# Nanobody design against a bacterial PC4 domain protein

The starting design is a nanobody that lies across the β-strands of its target, a bacterial transcriptional coactivator p15 (PC4) C-terminal domain-containing protein, using all three CDRs and some framework. Every structure and every verdict on binding here comes from computation, not from experiment.

Target, possibly one domain of the protein: MPKPMTKQSPPPAPTKAQPIHEIRLGSVKAAIWENRSEHGTRFNVTLVRLYKDEDQWKSSDSFGRDDLLLLAKVADQVHSWICNQFQA

Starting nanobody: QWQLVESGGGLVQAGGSLRLSCTASGFDVDVTLMGWYRQTAGNEREWVAFILDEDTIDYADSVKGRFTISRDNAKNTVYLQMNSLKPEDTAVYYCATLAVGPPGDGESYFYWGQGTPVTVSS

Computed backbone of the complex, before any changes:
């Protein structure tokens, strides 16, 4: 069945590539991303702090003193999760 | 692929109650911010409630004391219990989550469901 000919659209609102897994402790969230290639699978991680600004929730890539130990704990759990993907 | 599916909307008389449901696929509702928004024609979406966990729940002033957000992690579902409904609660209700982009392009954005209409008649 021939495809209809489509004009290249402007970049849409993102196609919303999505992380493969997420881990959250309190206001600190990690999103884990998978990149597959012919050479294997790599994982990359976005770490953010969630906060409310007036009546809207936002994320930031900056962390205050009181968030840092929580960030460390999230990173540890993320590392463990990633390692488990190779052993399972 | 992520999906958010709202249900439970409908027509109800003022003073009545409805429970909205939002079932998520592709991610766990307990690891991210979940929220409810509503929209009337010609207006921007208005925040109603959010839940991050049982200790982090908040409501818009216009619904405090009447609406309750909750979640059932086993069903991967978030609820909005709406009591003492008023005609001004009439809107399309959307479930939403705050999504974070990939490394190097970590902009956040709201990921929305399709919406469930609620009409409160006087």
């Amino acid at each position: 069945m021939p495809k209809p000919m489509t004009k290249q659209s402007p970049p849409p609102a993102p196609t919303k590539a999505q992380p493969i897994h997420e881990i959250r402790l309190g206001s600190v969230k990690a999103a884990i991303w998978e990149n597959r290639s012919e050479h294997g699978t790599r994982f990359n991680v976005t770490l953010v702090r969630l906060y409310k600004d007036e009546d809207q929730w936002k994320s930031s890539d900056s962390f205050g003193r009181d968030d840092l130990l929580l960030l460390a704990k999230v990173a540890d759990q993320v590392h463990s999760w990633i390692c488990n993907q190779f052993q399972a | 692929q992520w999906q958010l599916v709202e249900s439970g909307g409908g027509l109800v008389q003022a003073g009545g109650s409805l429970r909205l449901s939002c079932t998520a696929s592709g991610f766990d509702v307990d690891v991210t911010l979940m929220g409810w928004y509503r929209q009337t024609a010609g207006n921007e979406r208005e925040w109603v409630a959010f839940i991050l966990d049982e200790d982090t729940i908040d409501y818009a002033d216009s619904v405090k004391g009447r609406f309750t957000i909750s979640r059932d992690n086993a069903k991967n579902t978030v609820y909005l219990q709406m009591n003492s409904l008023k005609p001004e609660d009439t809107a399309v209700y959307y479930c939403a989550t705050l999504a974070v982009g990939p490394p190097g392009d970590g902009e956040s954005y709201f990921y929305w469901g399709q919406g469930t209409p609620v009409t409160v008649s006087s």

Numbering is sequential along each chain and follows no antibody scheme. Binder Leu33, Phe50, Leu52, Thr56 and Leu98 gather around target Trp57. In CDR2, Asp53 and Asp58 form salt bridges with target Arg24 and Lys52, respectively. CDR1 meets target Glu22, Arg24 and Lys29, while CDR3 lays Val100 on target Thr46 and Val48 and sets Pro102 and Pro103 against target Trp33. Each mutant is made from and compared with the incumbent, the best design so far.

1. The mutant p.Asp53Phe/p.Val100Glu underperforms the starting design in silico. It gives up the salt bridge to target Arg24 and puts a charge where valine rested on target Thr46 and Val48. Either could be costly, but the mutant has no reliable pose from which to judge.

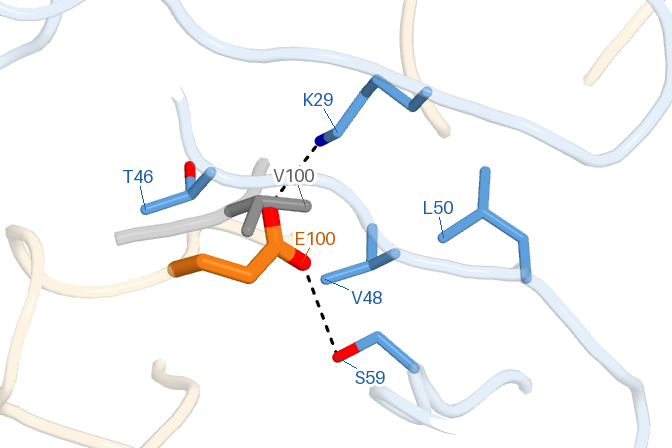
The p.Val100Glu change, with the old side chain gray, the new one orange, and target residues including Thr46 and Val48 blue. These views use one predicted model apiece and draw its polar contacts as dashes; the text goes by what most predictions agree on, which may be fewer bonds.

2. With p.Leu33Arg/p.Pro102Leu, the nanobody is predicted to bind far more weakly. The original residues lean on target Trp57 and Trp33, respectively, and their replacements cannot be placed with confidence. A charge in the nonpolar cluster and a less constrained CDR3 are both plausible causes.

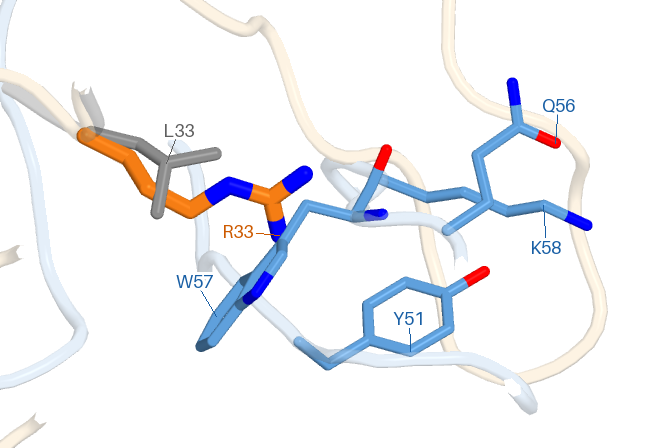
The p.Leu33Arg change, laid onto the earlier pose, near target Gln56, Trp57 and Lys58.

3. The pair p.Pro102Asp/p.Pro103Leu is computed to be strongly unfavorable. Both proline rings that met target Trp33 are gone, and no trustworthy pose emerges. Proline sits well on aromatic faces and restricts the backbone, so packing and loop shape may suffer together.

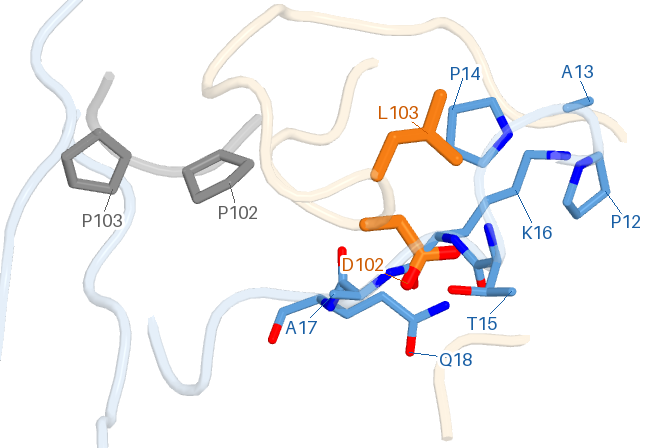
The p.Pro102Asp/p.Pro103Leu changes, laid onto the earlier pose, beside target Pro12 through Gln18.

4. The mutant p.Thr32His/p.Phe110Trp is predicted to bind far more tightly and becomes the incumbent. In CDR1, threonine hydrogen-bonded to target Lys29; histidine, able to donate and accept, bonds to both Lys29 and Glu22 and rests against the latter. In CDR3, phenylalanine touched target Gln56, whereas tryptophan joins the cluster around target Trp57. These gains apparently outweigh losses that include binder Leu98's backbone bond to target Lys29, though the credit cannot be divided between the changes.

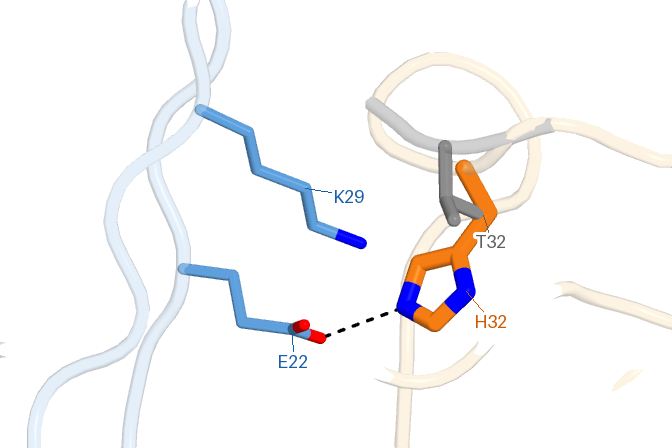
The p.Thr32His change with target Glu22 and Lys29, the old binder laid onto the new pose.

5. Making p.Val100Ile/p.Glu107Arg leaves predicted affinity about the same, and the incumbent stays. Isoleucine keeps valine's contacts and adds target Ala31, while binder Gly101 loses its backbone bond to target Thr46. Neither residue at binder position 107 engages the target steadily.

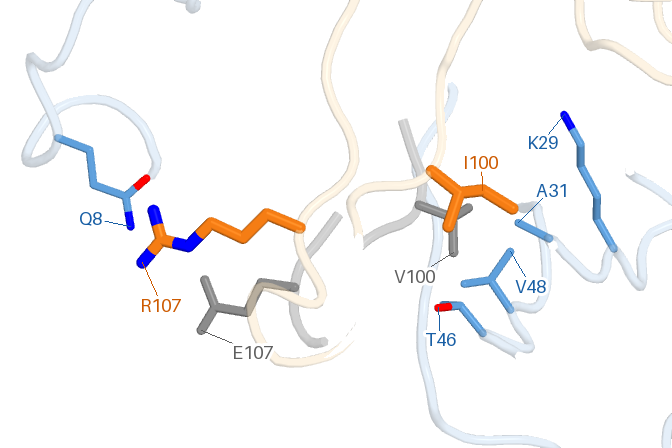
The p.Val100Ile/p.Glu107Arg changes with target Lys29, Ala31, Thr46 and Val48.

6. The CDR3 pair p.Gly106Glu/p.Glu107Arg is expected to enhance affinity and is carried forward. Two previously idle positions now engage. Glu106 forms a salt bridge with target Lys16, as does neighboring binder Asp105. Arg107 lies along target Val48, Ser59 and Ser60, bonds to the Ser59 backbone and pairs with target Asp61. The same arginine found no steady partner in mutant 5, so its placement seems to depend on the surrounding loop.

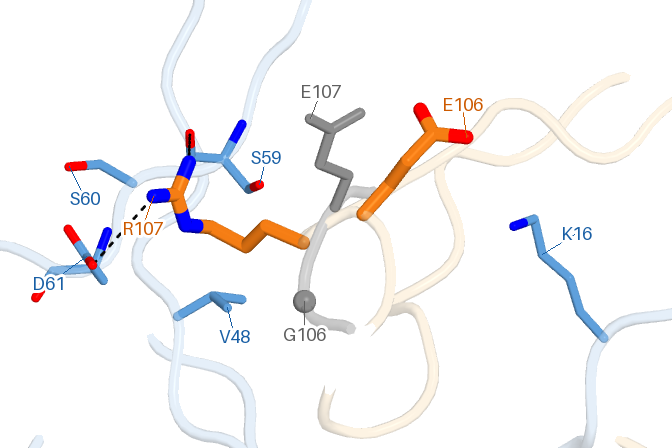
The p.Gly106Glu/p.Glu107Arg changes with target Lys16, Val48, Ser59, Ser60 and Asp61.

7. By the score, p.Leu52Ile/p.Pro102Thr is inferior to the new incumbent. Isoleucine still meets target Arg24 and Trp57, and threonine still meets target Trp33, so the local contacts explain little. The cost may lie elsewhere: binder Asp105 loses target Lys16, and framework Trp2 leaves target Glu22.

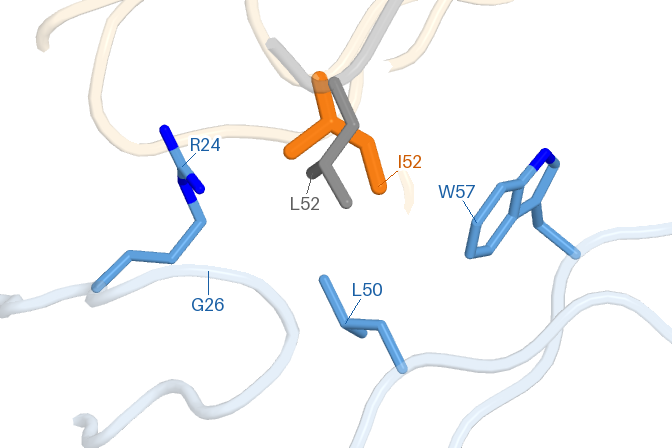
The p.Leu52Ile change among target Arg24, Gly26, Leu50 and Trp57.

8. Introducing p.Val31Glu/p.Leu98Ser is expected to reduce affinity sharply. Binder Val31 lay against target Glu22, where another carboxylate could be repelled, and serine is probably too small and polar to replace leucine on target Trp57 and Lys58. The mutant's pose is too uncertain to confirm either idea.

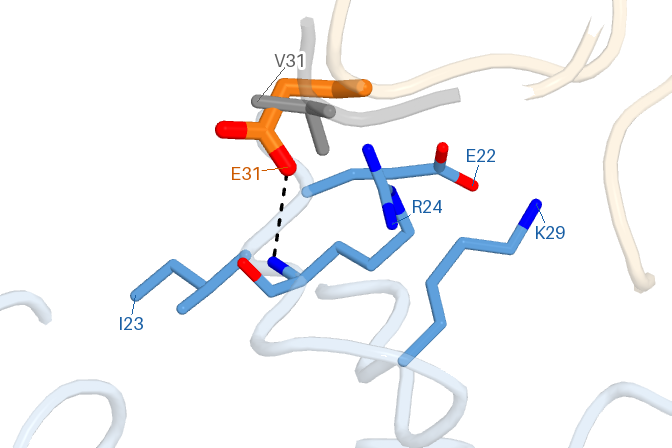
The p.Val31Glu change near target Glu22, Ile23, Arg24 and Lys29.

9. The mutant p.Val100Glu/p.Ser108Leu underperforms badly in silico. Glutamate trades valine's packing on target Lys29, Ala31, Thr46 and Val48 for a hydrogen bond to Thr46. Leucine trades serine's bond to target Ser59 for packing there and on Lys58. The pose shifts, and binder His32 loses its bond to target Lys29. Together with mutant 1, this suggests that the patch disfavors a carboxylate, although neither mutant isolates it.

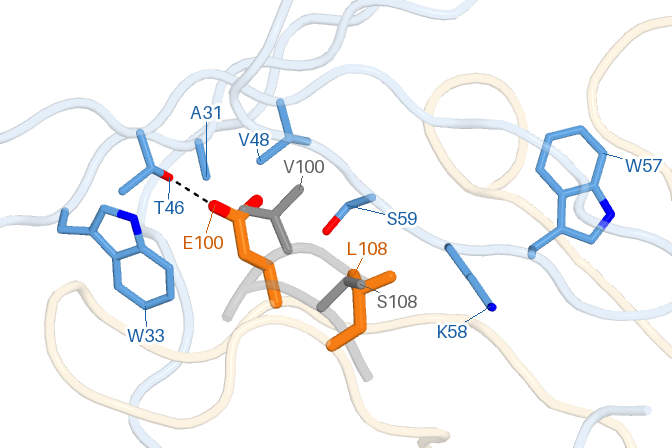
The p.Val100Glu/p.Ser108Leu changes with target Ala31, Thr46, Val48, Lys58 and Ser59.

10. Much weaker binding is predicted for p.Asp53Tyr/p.Glu106Asp. Tyrosine rests on target Arg24 and Gly26 but cannot replace the salt bridge, and the shorter acid at 106 lets go of target Lys16. Binder Arg107 also loses its bridge to target Asp61 and some packing, so charge pairing erodes in both CDR2 and CDR3.

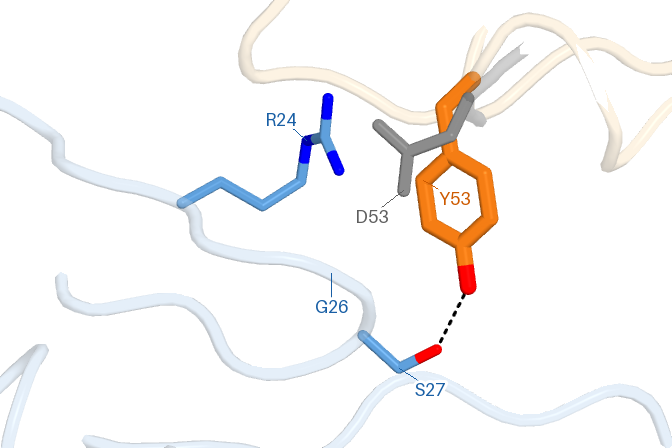
The p.Asp53Tyr change beside target Arg24, Gly26 and Ser27.

11. The combination p.Val31Asn/p.Asp53Ile is far inferior by the score. Asparagine finds hydrogen bonds to target Glu22 and Lys29 but gives up valine's packing. Target Arg24 is largely abandoned: isoleucine only grazes it, and its backbone bonds with binder positions 31 and 52 disappear. That probably matters more than the new bonds, and binder Glu106 loses target Lys16 as well.

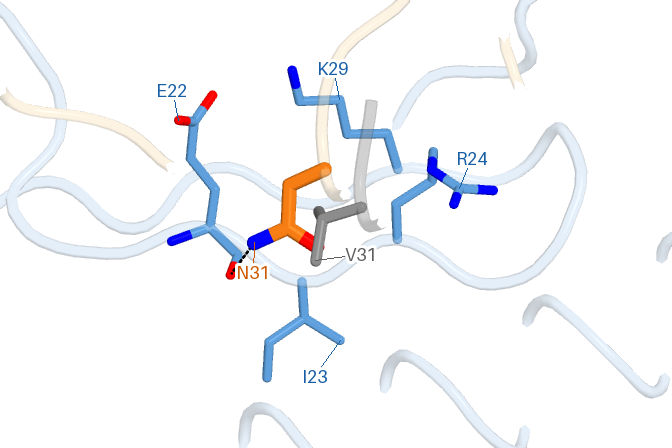
The p.Val31Asn change with target Glu22, Ile23, Arg24 and Lys29.

12. The pair p.Thr56Ile/p.Glu106Asp is computed to be unfavorable. Isoleucine touches target Trp57 as threonine did, and this time Asp106 keeps the bridge to target Lys16. However, binder Arg107 slips from target Val48 and Ser59, as in mutant 10, hinting that the longer glutamate helps seat its neighbor.

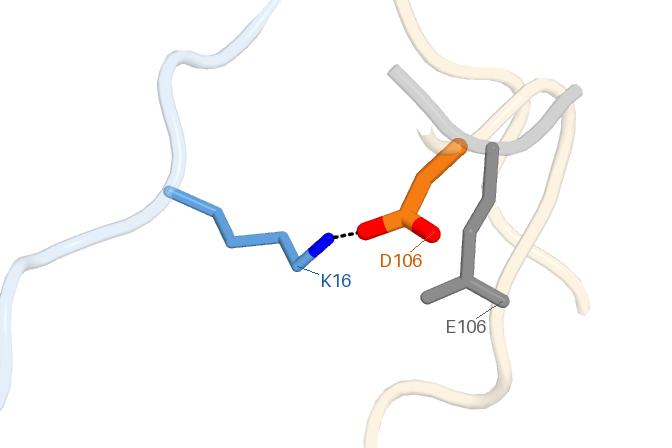
The p.Glu106Asp change and target Lys16.

13. A large reduction in affinity is expected from p.Leu98Ile/p.Pro103Lys. Isoleucine retains the contacts with target Trp57 and Lys58, but lysine leaves target Trp33 and merely brushes Thr46. Binder Trp2, Val100 and Arg107 each shed some packing. The lost proline is the more visible suspect, though altered branching at 98 may contribute.

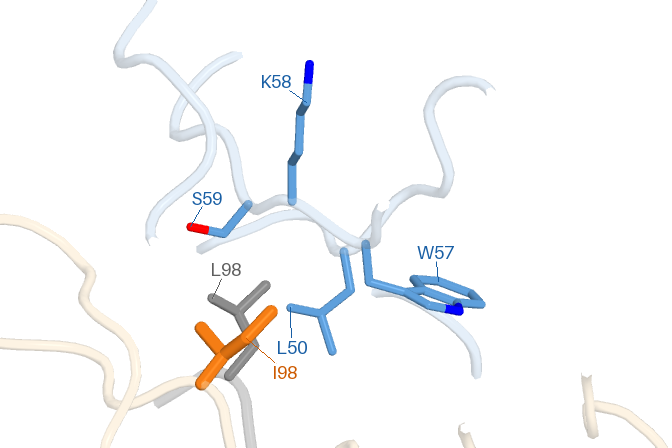
The p.Leu98Ile change among target Leu50, Trp57, Lys58 and Ser59.

14. The mutant p.Asp58Thr/p.Arg107Asn is predicted to bind more weakly. Threonine still touches target Lys52 but cannot pair with its charge, and asparagine keeps none of arginine's contacts, including the bridge to target Asp61. Binder Glu106 also releases target Lys16, making lost salt bridges a likely explanation.

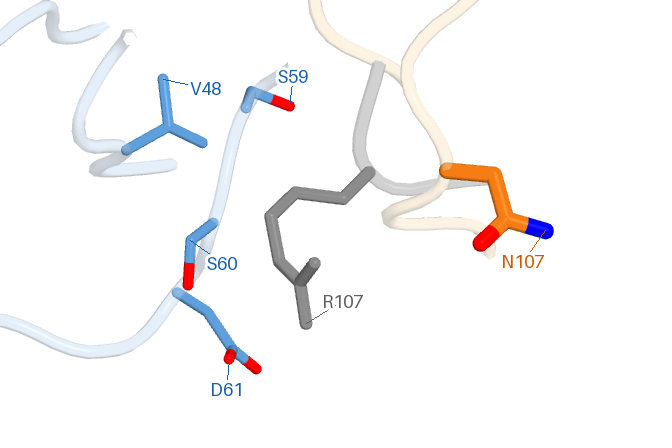
The p.Arg107Asn change near target Val48, Ser59, Ser60 and Asp61.

15. In silico, p.Val31Gly/p.Leu52His underperforms by a wide margin. Both original residues made backbone bonds with target Arg24, and no dependable pose shows what replaces them. Glycine removes the side chain that met target Glu22, while histidine may fit poorly where leucine spanned target Arg24 and Trp57.

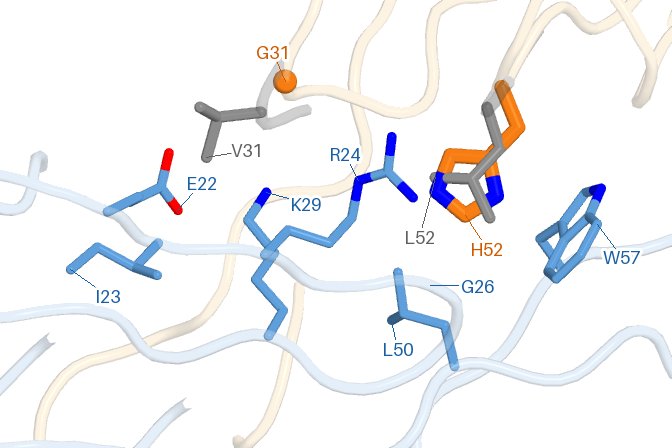
The p.Val31Gly/p.Leu52His changes with target Glu22, Arg24, Leu50 and Trp57.

16. The pair p.Gly101Ala/p.Tyr111Arg is inferior by the score. Before and after, these CDR3 positions only skim the target, near its Trp33 and Gln18, respectively, so direct contacts do not explain the result. Binder Pro102 gains target Ala17 while Glu106 loses target Lys16, which may reflect a small loop rearrangement.

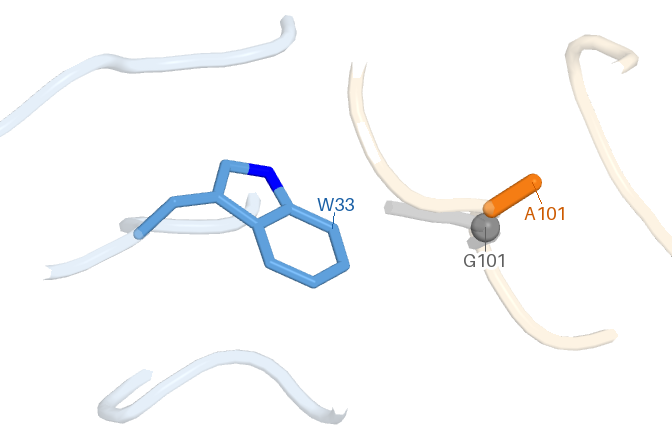
The p.Gly101Ala change beside target Trp33.

The best design overall is mutant 6, carrying p.Thr32His/p.Gly106Glu/p.Glu107Arg/p.Phe110Trp. It is predicted to bind far more tightly than the starting design, and its interface is modelled with confidence.

Final nanobody: QWQLVESGGGLVQAGGSLRLSCTASGFDVDVHLMGWYRQTAGNEREWVAFILDEDTIDYADSVKGRFTISRDNAKNTVYLQMNSLKPEDTAVYYCATLAVGPPGDERSYWYWGQGTPVTVSS

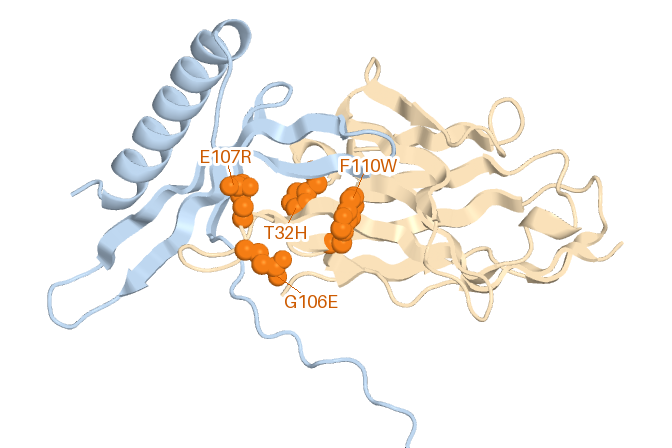
The final complex, with the target pale blue, the binder pale orange, and side chains that differ from the start as orange spheres.

Because the changes came in pairs, preferences at single positions remain inferences. The predictions favor a largely nonpolar cluster around target Trp57, built from binder Leu33, Phe50, Leu52, Leu98 and Trp110. They also favor prolines at 102 and 103 against target Trp33, and valine, or perhaps isoleucine, at 100 over target Thr46 and Val48. Around this packing they favor matched polar partners: binder His32 for target Glu22 and Lys29, Asp53 for target Arg24, Asp58 for target Lys52, Asp105 and Glu106 for target Lys16, and Arg107 for target Asp61. They argue against putting charge at binder positions 31, 33 or 100, shrinking Val31 or Leu98, replacing Leu52 or the prolines, shortening Glu106, and trading the Asp53 salt bridge for uncharged bulk.